The binder covers a surface of large ribosomal subunit protein mL53 from Digenea that takes in helices near the start and middle of the chain, a loop bearing proline and leucine, and an exposed strand edge. The target sequence may represent just one domain. All structures and binding effects here are inferred by computation, not observed.

Target: MSFQKSWRLPRSIKYFRSPLAVDDSRISKAILKQLNFKPVIKMSFRFNPLLQKTESIRQFCSIISDPKWRTSNTNLIIKINVLSDNSPPEIEVSYDNGRILILKTENLSLRETIEIIITHTGTIMAE

Starting binder: GEEEEEEISAKELLFFLADLFFGGDFEVDEETLKALFKRMMSDGNLSPEERELARFLLREYRRRIRRRRQQ

Backbone model:
């Protein structure tokens, strides 16, 4: 963002560690290193963060918001739609070969969500 | 099962919203945003600094919406 001066955290805030980022024993650095967004054009998130079944999509959204992913994948488009209704949480991953993965995350843990994306992306790359 | 164990905390919600602003490309309507901020401010254990961040994010969102309507 070229206008980050108006969007920067106040200097009185000392917390850059997001509580929504991976801060638990369920996700290791090794799993995150397997994420490869090279064949990915776009990731679209749709969810209501107040619903009980949105913890995993919320946490993954926080992980992917780290600018390092866009820095290493400059054409990656990340779109996040925060909803107010009871629509089930959903991730849509669009690949450069025209295929689309639709992930309904309401019954998936964060680890399961990441593992599905890793596996499916690996399949796309092996084609 | 009780409902408390599955609810997002005010601090978690605050930093989720802050992460969205750093990411830059998100959509939320005003009703949803008001509900999120009401949740954070009424039941949260936010520090004064965290409350300041919450008010800042709300102002930045509203400023963005005003600019779109003027264009």
């Amino acid at each position: 963002m070229s206008f980050q001066k108006s969007w920067r955290l106040p200097r009185s805030i000392k917390y850059f560690r997001s509580p929504l980022a991976v801060d638990d024993s369920r996700i290791s650095k090794a799993i995150l290193k397997q994420l490869n967004f090279k064949p990915v054009i776009k990731m679209s998130f749709r969810f209501n963060p107040l619903l009980q079944k949105t913890e995993s999509i919320r946490q993954f959204c926080s992980i992917i918001s780290d600018p390092k992913w866009r820095t290493s994948n400059t054409n990656l488009i990340i779109k996040i739609n925060v909803l107010s209704d009871n629509s089930p949480p959903e991730i849509e991953v669009s690949y450069d070969n025209g295929r689309i993965l639709i992930l309904k995350t309401e019954n998936l843990s964060l680890r399961e969500t990441i593992e599905i994306i890793i596996t499916h992306t690996g399949t796309i790359m092996a084609e | 099962g009780e409902e408390e164990e599955e609810e997002i905390s005010a601090k978690e919600l605050l930093f989720f919203l802050a992460d969205l602003f750093f990411g830059g490309d998100f959509e939320v309507d005003e009703e949803t945003l008001k509900a999120l901020f009401k949740r954070m401010m009424s039941d949260g254990n936010l520090s004064p600094e965290e409350r300041e961040l919450a008010r800042f994010l709300l102002r930045e969102y509203r400023r963005r919406i005003r600019r779109r309507r003027q264009q």

Each round mutates the baseline, the best binder so far.

## Round 1: L36E

Q: Up, down or flat: how does L36E affect predicted binding?

A: Far down. In the binder's second helix, L36 rests against target P49 and L50. With glutamate, no reliable pose emerges, probably because a charge suits this greasy loop poorly. Leucine stays.

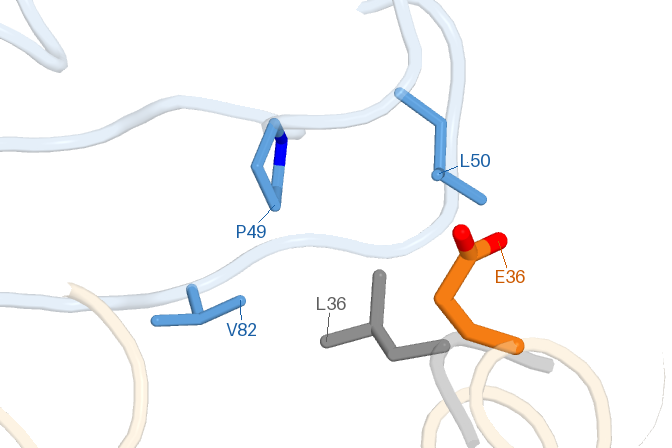
L36E laid onto the earlier pose near target P49, L50 and V82, with the old side chain gray, the new orange and target residues blue. In every panel, a dashed line is a polar contact in that particular model; the text follows the consensus of the predictions, so the two can differ.

## Round 2: V28F

Q: Would V28F give me a better predicted binder?

A: No, a worse one. Binder loop residue V28 contacts target V82, while the phenylalanine variant cannot be placed confidently. The ring may be too bulky beside the strand, and valine remains.

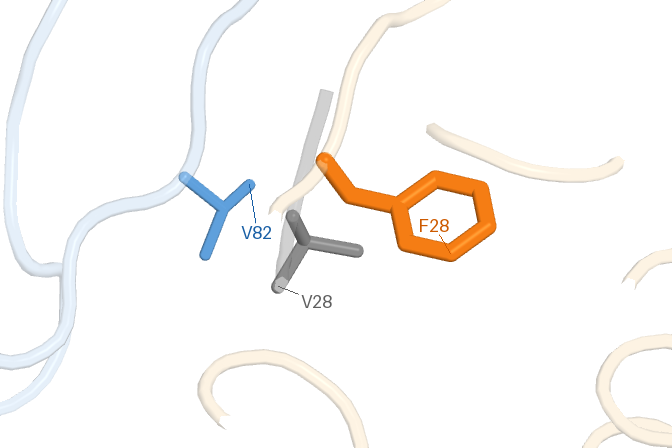
V28F beside target V82.

## Round 3: F15A

Q: Which direction does predicted binding move with F15A?

A: Upward. In the binder's first helix, F15 lies against target Y15, S18 and P19; alanine meets target F16 instead. Binder L14 also reaches target F16, and binder R39 reaches target L50. Removing the ring may let the helix settle closer. F15A joins the baseline.

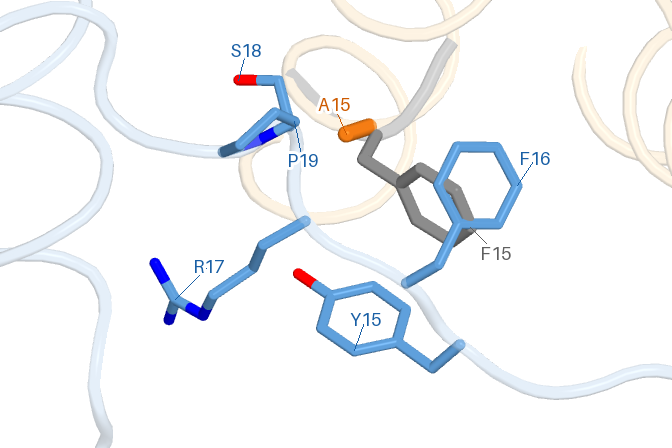
F15A near target Y15, F16, S18 and P19.

## Round 4: R39I

Q: Does R39I send predicted binding up, down or nowhere?

A: Sharply down. R39, in the binder's second helix, leans on target L50, but isoleucine leaves the pose uncertain. A short, branched, uncharged side chain seems a poor substitute, so arginine stays.

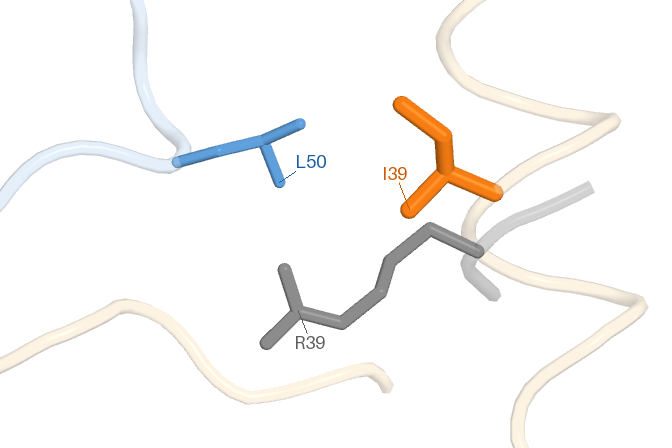
R39I beside target L50.

## Round 5: R39M

Q: Is R39M expected to make a better binder?

A: No, a worse one. Methionine keeps the contact with target L50, but the pose shifts. Binder E49 gains target P10, while binder L14 loses target F16 and the binder's G23 backbone loses its hydrogen bond to target R70. Touching L50 is apparently not enough, and the mutation is dropped.

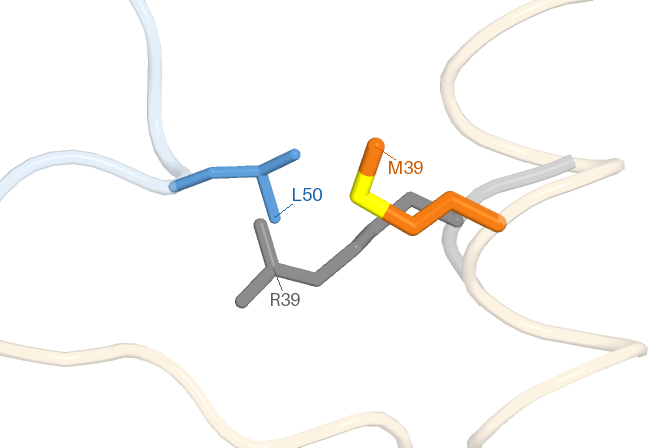
R39M beside target L50, with the old binder laid onto the new pose.

## Round 6: G23M

Q: Which way does modelled binding move with G23M?

A: Upward. At the end of the binder's first helix, G23 offers only a backbone hydrogen bond to target R70. Methionine keeps it and reaches target I64, S65, I78 and I80, plausibly filling a largely hydrophobic space between helix and strand. The baseline now carries F15A and G23M.

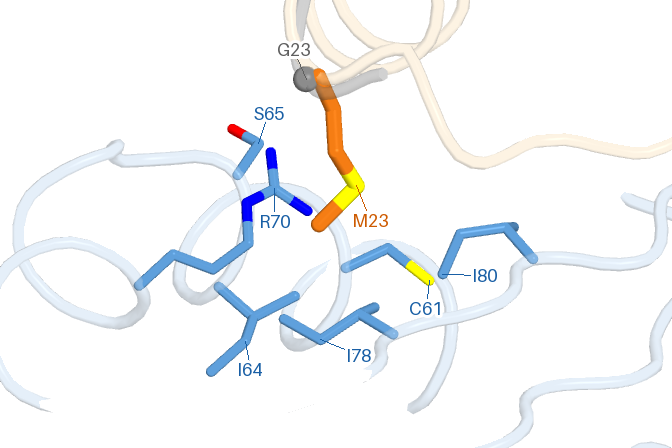
G23M among target I64, S65, R70, I78 and I80.

## Round 7: E27I

Q: Up, down or flat: what is predicted for E27I?

A: Down. Binder loop residue E27 forms backbone hydrogen bonds with target I80 and V82 and touches K79 and N81. Isoleucine preserves all but the K79 contact. An acid likely suits that lysine better, and glutamate is retained.

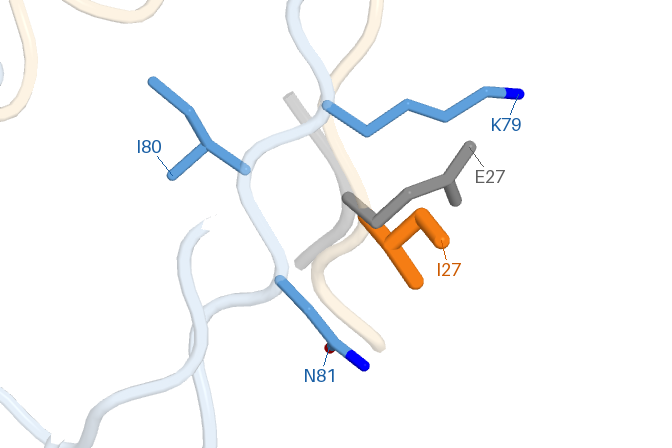
E27I beside target K79, I80 and N81.

## Round 8: L13F

Q: Would L13F improve on the baseline in the prediction?

A: No, it is worse. L13, in the binder's first helix, only grazes target L50, whereas phenylalanine engages P49 and L50. The binder's N-terminus gains polar contacts too, but binder D19 loses its salt bridge to target R17 and binder E27 loses target N81. Those losses may outweigh the gains. Leucine stays.

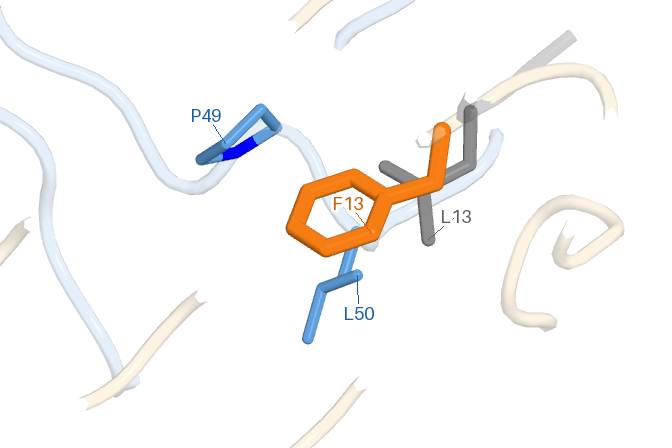
L13F against target P49 and L50.

## Round 9: K11R

Q: Where does computed binding go with K11R?

A: Nowhere; it stays about flat. K11, in the binder's first helix, has no consistent target partner here, and arginine merely brushes target F16. The swap preserves charge and adds little, so the baseline keeps lysine.

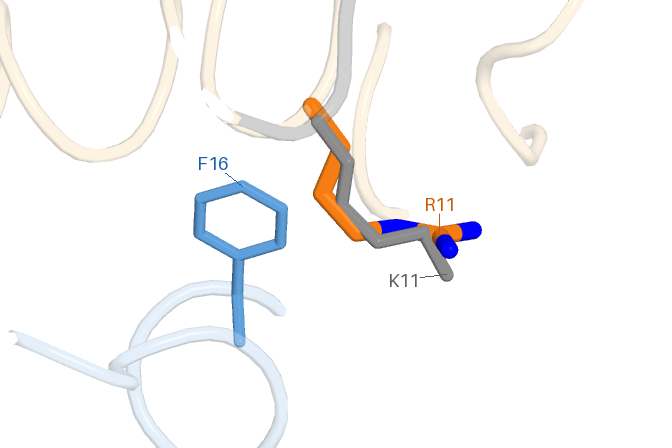
K11R near target F16.

## Round 10: L53Y

Q: Is predicted binding up, down or flat with L53Y?

A: Up. In the binder's third helix, L53 touches target I13 and F16; tyrosine lies along target R8, L9 and P10 instead. Binder L14, D19 and D25 gain contacts with target I13, R17 and I78, respectively. A broad ring probably suits this proline-bearing loop. L53Y joins F15A and G23M in the baseline.

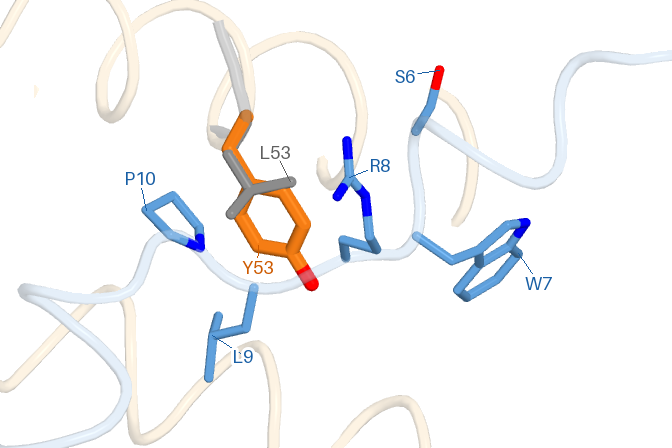
L53Y by target R8, L9 and P10, with the old binder laid onto the new pose.

## Round 11: L36I

Q: Would ordering L36I get me a better predicted binder?

A: No, a far worse one. Binder L36 spans target P49 and L50, but isoleucine holds only L50, and binder D25 loses target I78. Both side chains are hydrophobic, so shape appears to matter. Leucine remains.

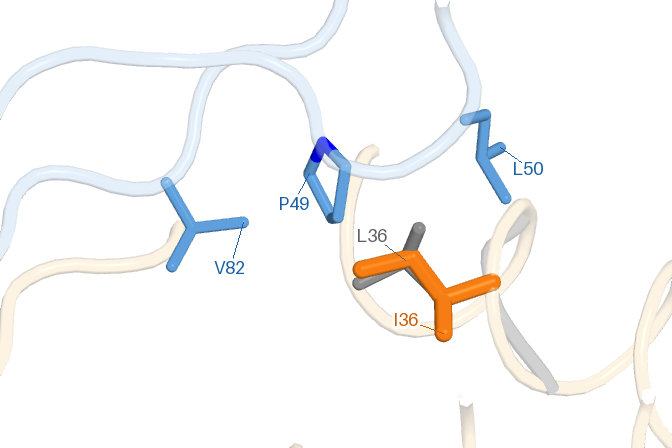
L36I near target P49, L50 and V82.

## Round 12: L36S

Q: Which direction is binding expected to take with L36S?

A: Downward. Serine gives up target P49 and scarcely reaches L50. Despite gains at target V82, binder D25 loses its salt bridge to target R70. Leucine, which stays, again seems the better fit, though the contacts do not explain why serine costs less than isoleucine.

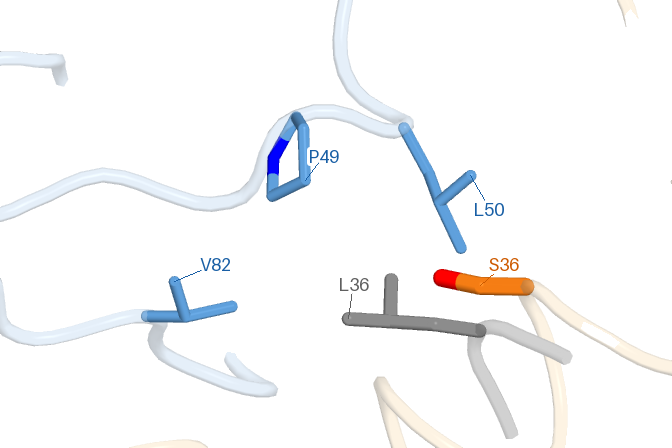
L36S near target P49, L50 and V82.

## Round 13: R39K

Q: Up, down or flat: how does R39K affect modelled binding?

A: Roughly flat. Lysine touches target L50 as arginine does, and binder E27 picks up target K79. A long, positive side chain seems to be what this position needs, although no acidic target partner appears. The baseline keeps arginine.

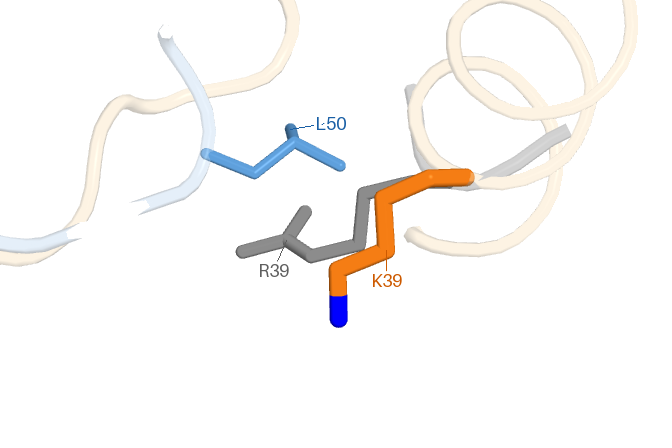
R39K beside target L50.

## Round 14: R39M

Q: On the current baseline, would R39M make a better predicted binder?

A: No, a far worse one. Methionine still meets target L50, but binder M23 loses target I64 and I78, and binder E27 loses target N81. Removing the charge may unsettle distant parts of the interface. Arginine stays.

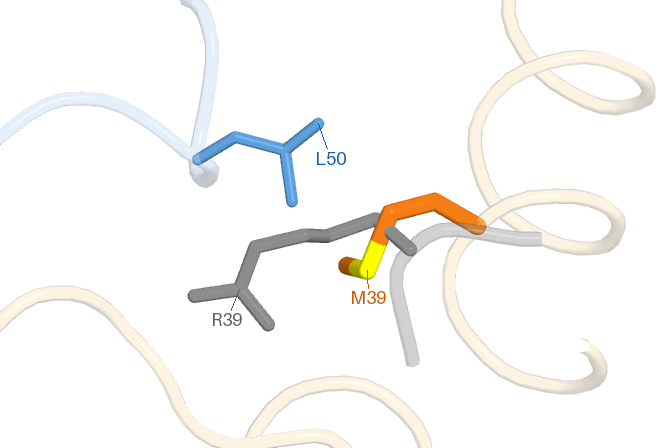
R39M beside target L50.

## Round 15: L20E

Q: Which way does predicted binding move with L20E?

A: Steeply downward. L20, in the binder's first helix, sits against target I80, and the glutamate variant finds no dependable pose. Burying a charge against that isoleucine is probably costly, so leucine is kept.

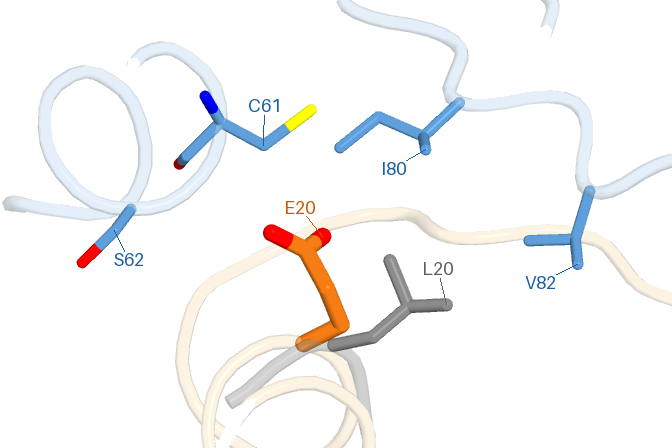
L20E laid onto the earlier pose near target C61, S62, I80 and V82.

## Round 16: L14K

Q: Does computed binding rise, fall or hold with L14K?

A: It falls a long way. L14, in the binder's first helix, contacts target I13, while lysine finds no lasting partner. The pose shifts, and binder D25 loses its salt bridge to target R70. This spot appears to need a nonpolar side chain, and leucine remains.

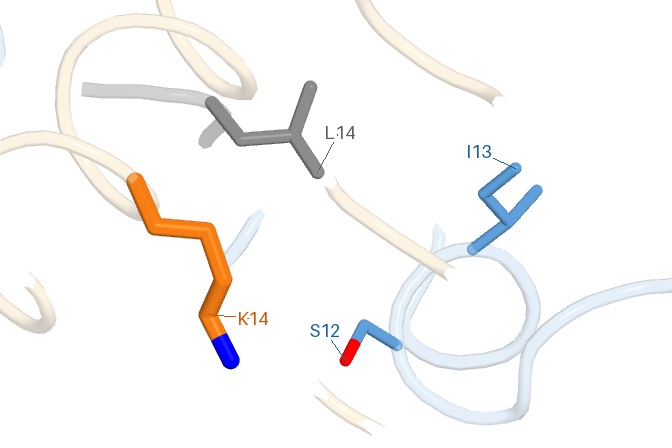
L14K near target S12 and I13.

## Round 17: E60W

Q: Is E60W predicted to give a better binder?

A: No, a worse one. At this third-helix position, neither glutamate nor tryptophan steadily touches the target. Elsewhere, contacts are gained at target I80 and V82 and lost at P49, I64 and I78, which offers no clear explanation. Glutamate stays.

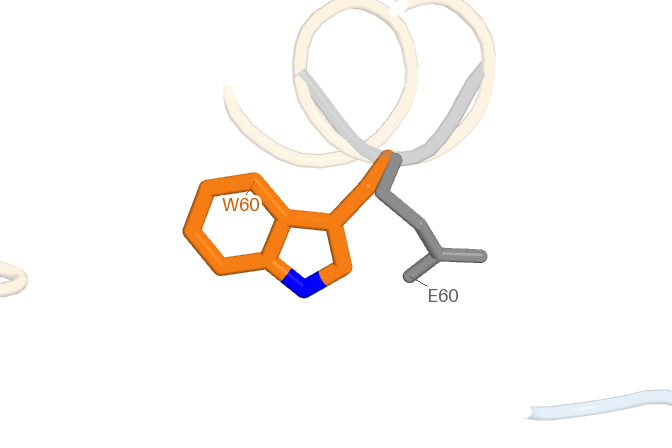
E60W with the old binder laid onto the new pose and no target residue close enough to draw.

## Round 18: F21I

Q: In which direction does F21I move predicted binding?

A: Far downward. Neither side chain at this first-helix position holds a target contact. Binder F16 gains target V82 and binder E27 loses target N81, changes too small to explain the drop. The ring may support the binder's own fold, and it is kept.

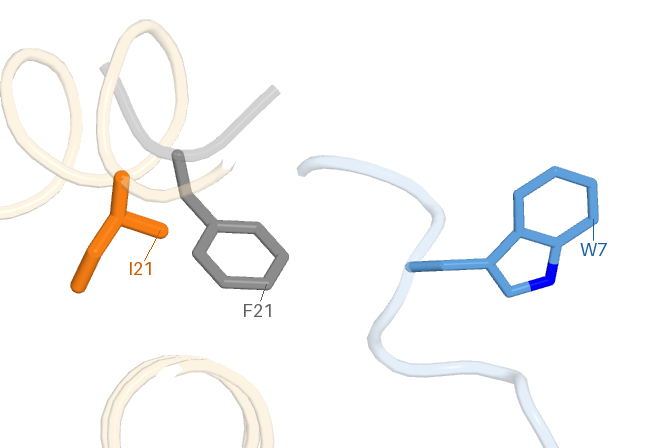
F21I near target W7.

## What this target wants

The best design carries F15A, G23M and L53Y. It is predicted to bind far better than the start, with a confidently modelled interface.

Final binder: GEEEEEEISAKELLAFLADLFFMGDFEVDEETLKALFKRMMSDGNLSPEEREYARFLLREYRRRIRRRRQQ

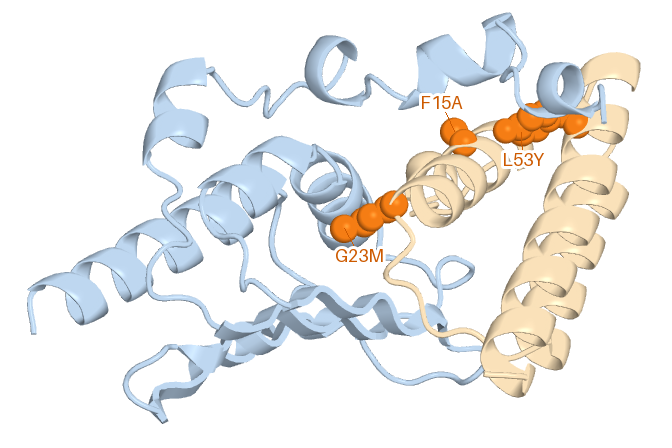
The final complex, with the target pale blue, the binder pale orange and the mutated side chains as orange spheres.

The predictions favor well-fitted hydrophobic side chains: binder L36 against target P49 and L50, L20 against target I80, L14 against target I13, and a compact V28 against target V82. Binder F16, never varied, contacts target F47, P49 and R58. The predicted gains come from a small residue at binder position 15, methionine at 23 reaching between target helix and strand, and tyrosine at 53 along target R8 to P10.

Around these, the predictions favor backbone pairing with target I80 and V82, binder E27 facing target K79, and arginine or lysine at binder position 39. Binder D19 and D25 add salt bridges to target R17 and R70.

They disfavor charges at binder positions 14, 20 and 36, even a close substitute for L36, uncharged replacements at 27 and 39, and added rings at 13, 28 and 60. They also favor keeping binder F21, although it makes no steady contact with the target.